Student: A glutamate on one strand of this target sits between the antibody's heavy-chain loops. The target is a cupin domain protein from Eubacteriales: MYRRQEDIRVRNVEHLKDGDGTLTFYDWLLPEEAPGHGKVFSKLVIPKGCSIGYHEHDGEFETYYVLSGEALVNDNGKELILHPGDMHMCQSGAGHGVRNEKEEDLVMMIMILHELSEQDKGSNQE

The starting antibody Fv is: VH: QVQLLQSGAELVRPGSSVKISCKASGYVSRIDSTHWVKQRPGQGLEWIGQISPVFDYIHYNGNFRDKATLTADKSSSTAYMHLSSLTSEDSAVYFCARFNPYRLADIYWGQGTLVTVSA VL: DIQMTQSPASLSVSVGETVTITCRASENIGNDLIWYQQKQGKSPQLLVYAASNLGDGVPSRFSGSGSGTQYSLKINSLQSEDFGSYYCQHTHNQPFTFGAGTKLEIK

Folding the sequences together gives this model.
């Protein structure tokens, strides 16, 4: 399966997780194309002054990989700056948020993946 | 230079509450987080919690979750800590500190607020 | 919670001596370590950030080192203004706990 750029689903999302401004998602994979594995597989563009508000994950984890710009991240209370090539993961049971405070757009690849249940792990092992 | 000015000393009765202010002046960064720290007489430093207005994020040390409430007023660059149900164990100097994630050397402390809880 | 074990609890030393204060973290904190000086009746003041970087205006006789779980603050050729209390703090994950402190006194 492949998807060309013109067929990528584009979503403009305002105030995501009570954050600031409008974010643009380029969904390169839809949840139904990886059923039971995750719910977000996107390139995310965060303009100056925009953010994903602080939020927690339960039963899932989220990764960021910075392609360009700079990310101000609150990683479960630790606040840090990520640069192109850096990554961040928010584990299940933790929280995080991200902001762009710079003029250049922040561009990241992001995924939200589900944790495997103990039931699912057991069916594969035994 | 950033300067943090805390509200003045408090002498209060057991069971009452107090609200300590921490006002930033000078070159003030809106992305700073404010941390609060307790120091009992002759003792060490104890982290109470943090507030980060740009993330609407607040976290408390578990020992202070039922004691302290943190708020901030972005328009006046002032952070507040409310201490409730005071006992003699709450008699201490309370400090605020500001941290900047872009400039790790920019750590600024208030002068401290003495709280004395006496019958 | 990450615990910081600071030693020694106190030192009695003379001007001109060299002192080392240590902090041990209960888990890997990378370079997320701060050293403070606190003089009697004053607020803490930054000495070292990110384990090894001197704060602005901090004399070069101070140095920080360490990584992982072991960290040290070294003071070469002590001066009279260096007496007071010293604290480490980690900033790796909340709660951002402090070491118990080291009181540096004149012998």

What holds them together?

Tutor: That glutamate, Glu79, hydrogen-bonds to HC Ser52, with HC Phe55 lying beside it, while target Lys78 pairs with LC Asp32. HC and LC mark the antibody's heavy and light chains, each numbered sequentially, and residues without either label are the target's. All structures and binding changes here are computed predictions, not observations.

Student: Would HC Arg30Asn, in CDR-H1, hurt binding?

Tutor: Yes, it's predicted to hurt badly. The arginine forms a salt bridge with Glu101, despite the like charge of nearby Arg99. With asparagine no reliable binding arrangement emerges, perhaps because it is too short to reach Glu101.

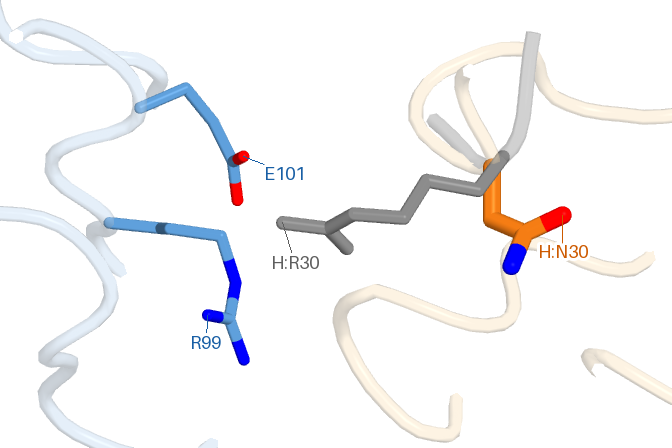
HC Arg30Asn near Arg99 and Glu101, with the old side chain gray, the new one orange and target residues blue. Throughout, dashed lines are the polar contacts of just the one model drawn; some don't hold up in repeat predictions, and the text doesn't count them.

Student: Any binding penalty from HC Tyr57Phe, in CDR-H2?

Tutor: Yes, the model gives a penalty. Phenylalanine keeps tyrosine's contacts with Tyr54 and Gly77 and adds Asn74, while LC Gln94 gains a hydrogen bond to the Asn76 backbone. The hydroxyl seems to matter, though the contacts don't show why.

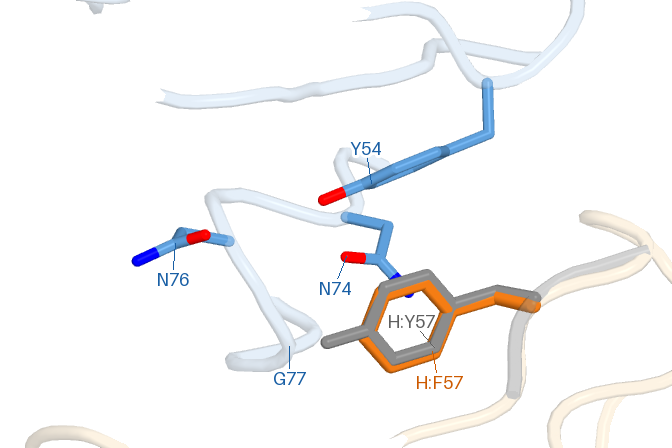
HC Tyr57Phe with Tyr54, Asn74, Asn76 and Gly77.

Student: Does HC Arg30Leu gain or lose affinity?

Tutor: Neither, as predicted, so arginine stays. Leucine rests against Glu101 without a salt bridge, HC Ile31 shifts toward Glu79, Leu80 and Ile81, and HC Ser52 loses its bond to Glu79. Given the asparagine result, I infer that nonpolar reach can substitute for charge here.

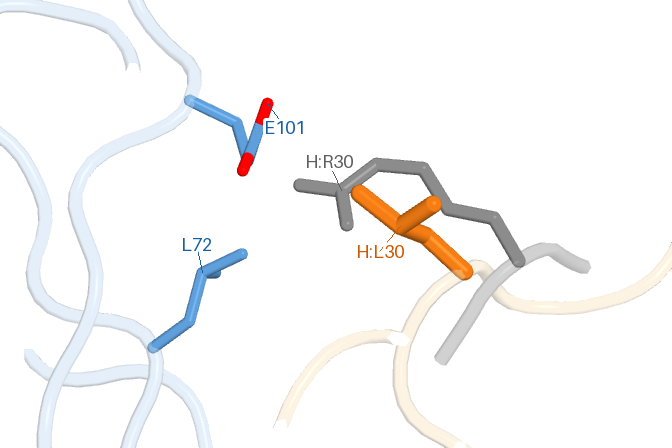
HC Arg30Leu near Leu72 and Glu101, with the old binder laid onto the new pose.

Student: What does HC Tyr57Leu do to binding strength?

Tutor: Predicted strength drops sharply. Leucine still meets Tyr54 but loses Gly77. A flat ring can lie close against a glycine's exposed backbone, which may explain why branched leucine fares worse than phenylalanine.

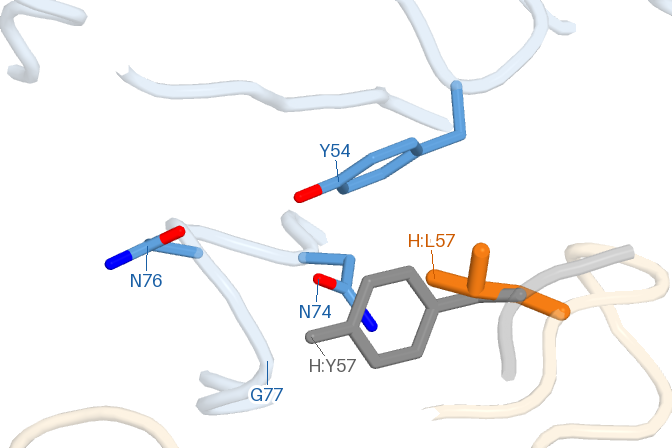
HC Tyr57Leu with Tyr54, Asn74, Asn76 and Gly77.

Student: Is HC Asp106Leu, in CDR-H3, an improvement?

Tutor: Yes, a predicted improvement, and it becomes the best design so far. Neither residue touches the target consistently, so the effect is probably indirect, perhaps through the loop's shape. HC Pro101 leaves Glu79 for Leu80 and forms a backbone-to-backbone hydrogen bond with Ile81. HC Ser33 gains a bond to Glu79, while HC Val54 loses its hold on Arg99.

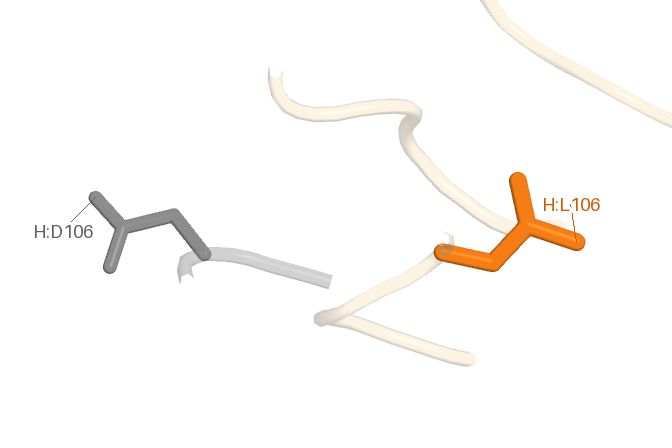
HC Asp106Leu, with the old binder laid onto the new pose and no target residue close enough to draw.

Student: On that design, would LC Gln94Leu, in CDR-L3, weaken binding?

Tutor: No, the model expects no real effect, and glutamine stays. Both side chains lie against Gly77, so that contact apparently needs no amide. Elsewhere, the backbone of LC His92 gains a hydrogen bond to Lys78, and HC Ser33 loses its bond to Glu79.

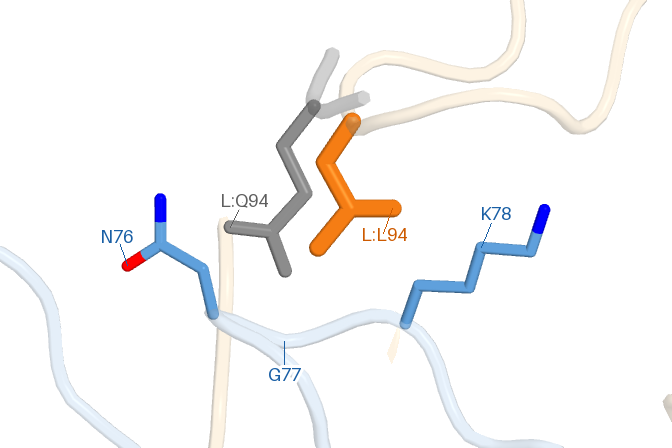
LC Gln94Leu beside Asn76, Gly77 and Lys78.

Student: Is there a cost to HC Arg103Leu?

Tutor: None is predicted, and no bonus either, so the swap is dropped. Neither side chain makes lasting contact with the target. Replacing a charged CDR-H3 residue with leucine is evidently no general recipe.

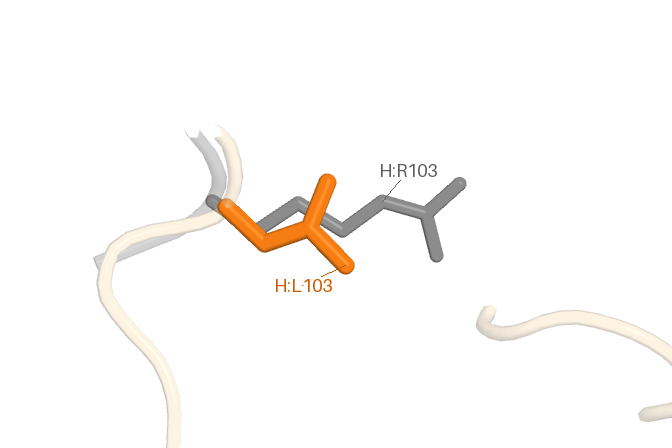
HC Arg103Leu, with no target residue close enough to draw.

Student: Does affinity rise or fall with LC His92Tyr?

Tutor: Computed affinity holds steady, and histidine stays. Either ring only grazes Lys78, so the larger one seems to find little extra to hold. The backbone of HC Val54 regains its hydrogen bond to Arg99, without evident benefit.

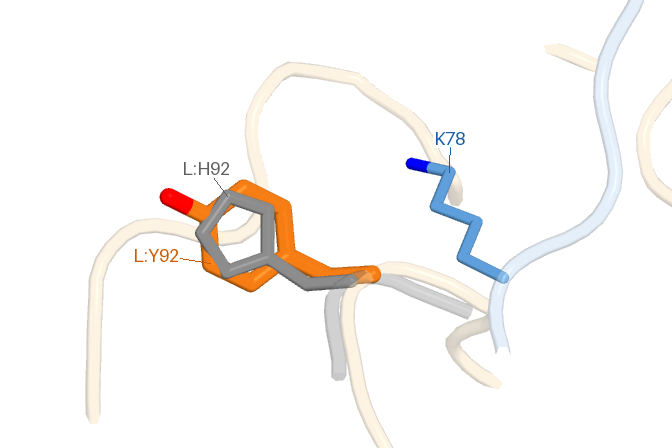
LC His92Tyr beside Lys78.

Student: How does HC Phe55Gly, in CDR-H2, affect binding?

Tutor: It decreases greatly in the prediction. The phenyl ring covers Leu72, Val73, Asn74, Glu79, Gly97, Val98 and Arg99, a patch spanning neighbouring strands. Glycine has no side chain to cover it and may loosen the loop, and the model finds no dependable fit.

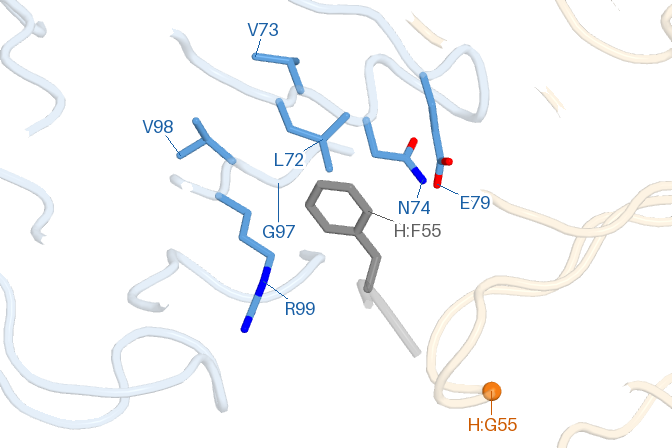
HC Phe55Gly laid onto the earlier pose, among Leu72, Val73, Asn74, Glu79, Gly97, Val98 and Arg99.

Student: Does HC Ser33Tyr, in CDR-H1, beat the best design so far?

Tutor: No, it's predicted to be a big step backward. Serine hydrogen-bonds to Glu79, whereas the tyrosine variant has no convincing docked position. Both carry a hydroxyl, but tyrosine's sits beyond a bulky ring that probably crowds the glutamate.

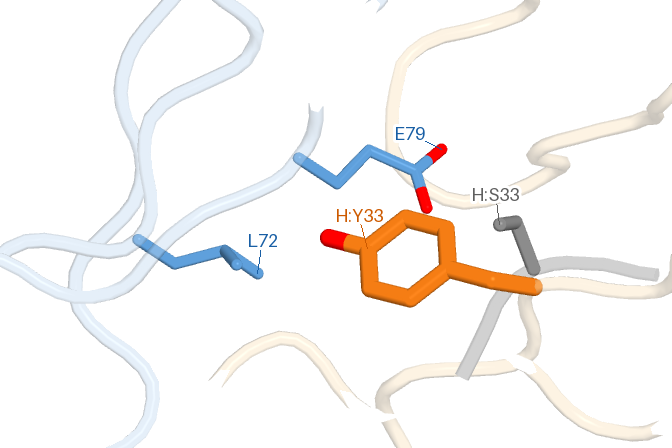
HC Ser33Tyr near Leu72 and Glu79.

Student: Would HC Val54Arg, in CDR-H2, harm binding?

Tutor: Yes, it's expected to. Valine only brushes Leu72 and Arg99, while arginine presses against both and makes a backbone hydrogen bond to Arg99. However, HC Ile31 loses Leu72 and HC Ser33 loses its Glu79 bond. A positive charge beside Arg99 may also offset the added contact.

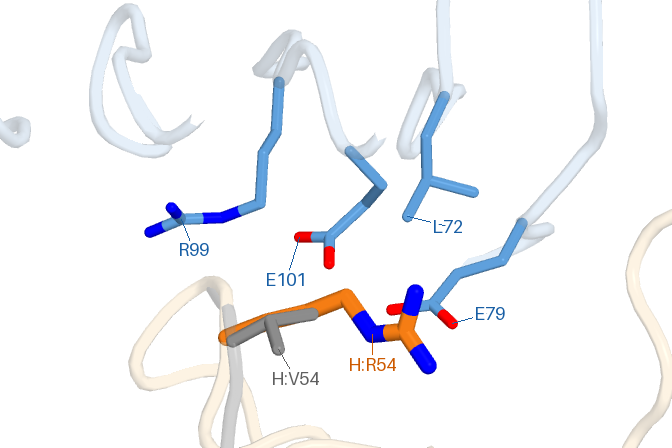
HC Val54Arg with Leu72, Glu79, Arg99 and Glu101.

Student: Any penalty from HC Phe99Tyr, in CDR-H3?

Tutor: None; it's a predicted bonus, and this variant is now the best design so far. Phenylalanine only skims Glu79, but tyrosine settles against it and hydrogen-bonds to its backbone. The added hydroxyl probably explains the gain, which comes even though HC Leu104 loses contact with Lys78.

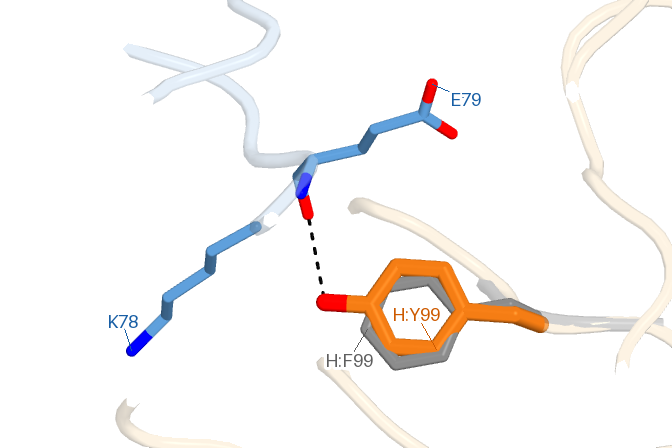
HC Phe99Tyr beside Lys78 and Glu79.

Student: From there, does LC Gln94Lys gain or lose affinity?

Tutor: The model shows neither gain nor loss, so glutamine remains. Lysine lies against Asn76 instead of Gly77 and forms no salt bridge. Together with the leucine result, that suggests a tolerant position.

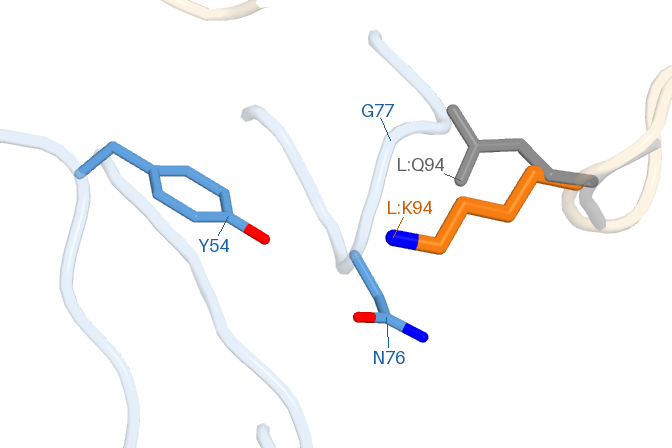
LC Gln94Lys near Tyr54, Asn76 and Gly77.

Student: What's the impact of LC Phe96Pro, in CDR-L3?

Tutor: Predicted binding is essentially unaffected, and phenylalanine is kept. Its faint contacts with Gly77 and Lys78 fade with proline. LC Thr91 loses its backbone hydrogen bond to Lys78, while LC Gln94 gains one to the Gly77 backbone, possibly an even trade.

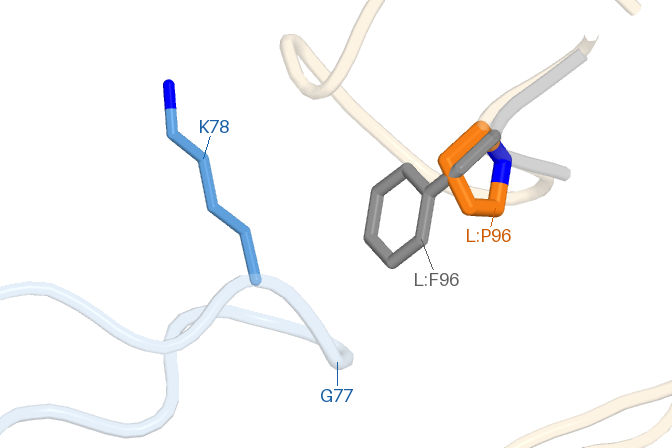
LC Phe96Pro near Gly77 and Lys78.

Student: Is HC Tyr99Asn a step forward?

Tutor: No, the model puts it far behind and cannot place it on the target with confidence. Tyrosine both leans on Glu79 and bonds to its backbone. Asparagine can donate hydrogen bonds too, but probably lacks the reach and bulk that even phenylalanine supplies.

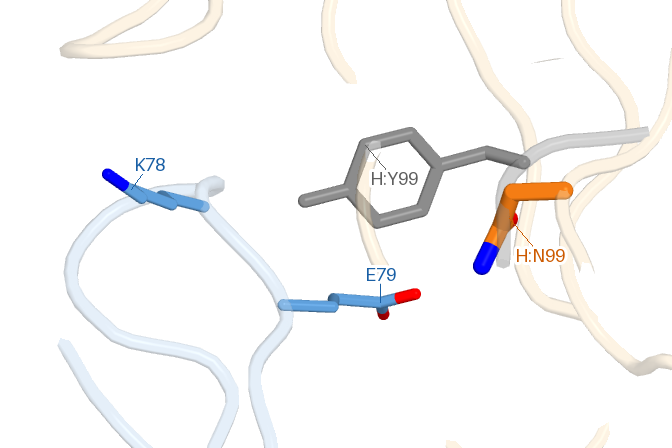
HC Tyr99Asn laid onto the earlier pose, beside Lys78 and Glu79.

Student: Would HC Ser52Trp, in CDR-H2, hurt?

Tutor: Yes, severely, by the prediction. Tryptophan trades serine's hydrogen bond to Glu79 for contact with Leu72, Val73, Asn74 and Glu79. HC His35 and HC Gln50 gain bonds to the glutamate, but HC Phe55 loses touch with it, HC Tyr99 loses its backbone bond, and HC Pro101 leaves Leu80. The large ring seems to disrupt its neighbours' fit.

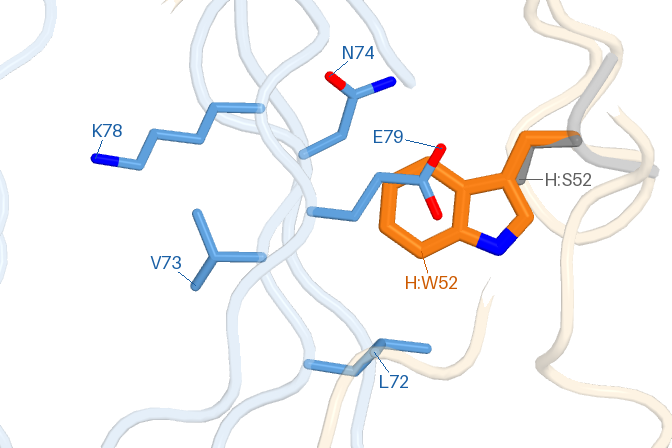
HC Ser52Trp among Leu72, Val73, Asn74, Lys78 and Glu79.

Student: Which design comes out best overall?

Tutor: The one carrying HC Asp106Leu and HC Phe99Tyr, with a confidently modelled interface and far better predicted binding than the start: VH: QVQLLQSGAELVRPGSSVKISCKASGYVSRIDSTHWVKQRPGQGLEWIGQISPVFDYIHYNGNFRDKATLTADKSSSTAYMHLSSLTSEDSAVYFCARYNPYRLALIYWGQGTLVTVSA VL: DIQMTQSPASLSVSVGETVTITCRASENIGNDLIWYQQKQGKSPQLLVYAASNLGDGVPSRFSGSGSGTQYSLKINSLQSEDFGSYYCQHTHNQPFTFGAGTKLEIK

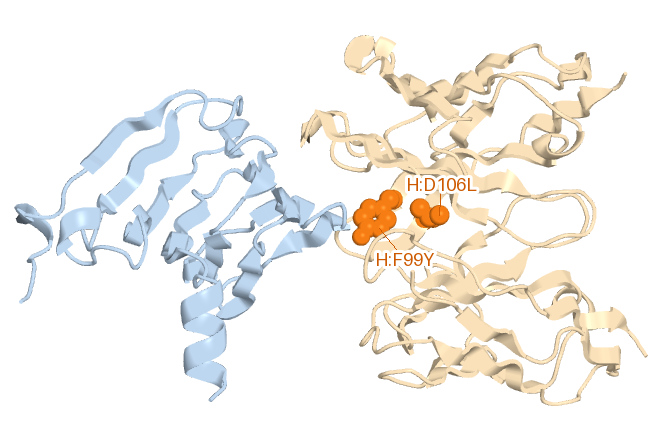
The final complex, with the target pale blue, the binder pale orange and the changed side chains as orange spheres.

Student: So what does this target want from a binder?

Tutor: The predictions favor surrounding Glu79 with small hydrogen-bonding side chains at HC 33 and 52, plus a tyrosine at HC 99 that reaches its backbone. They favor phenylalanine at HC 55 across the strands, tyrosine at HC 57 against Tyr54 and Gly77, and arginine or leucine at HC 30 to meet Glu101. Leucine is preferred to aspartate at HC 106, apparently helping CDR-H3 lie along Leu80 and Ile81.

LC Asp32 keeps its salt bridge with Lys78, though no swap tests it, while LC 92, 94 and 96 and HC 103 tolerate the changes tried. The predictions argue against bulky rings at HC 33 or 52, arginine at HC 54 beside Arg99, asparagine at HC 30, and removing the rings at HC 55, 57 or 99.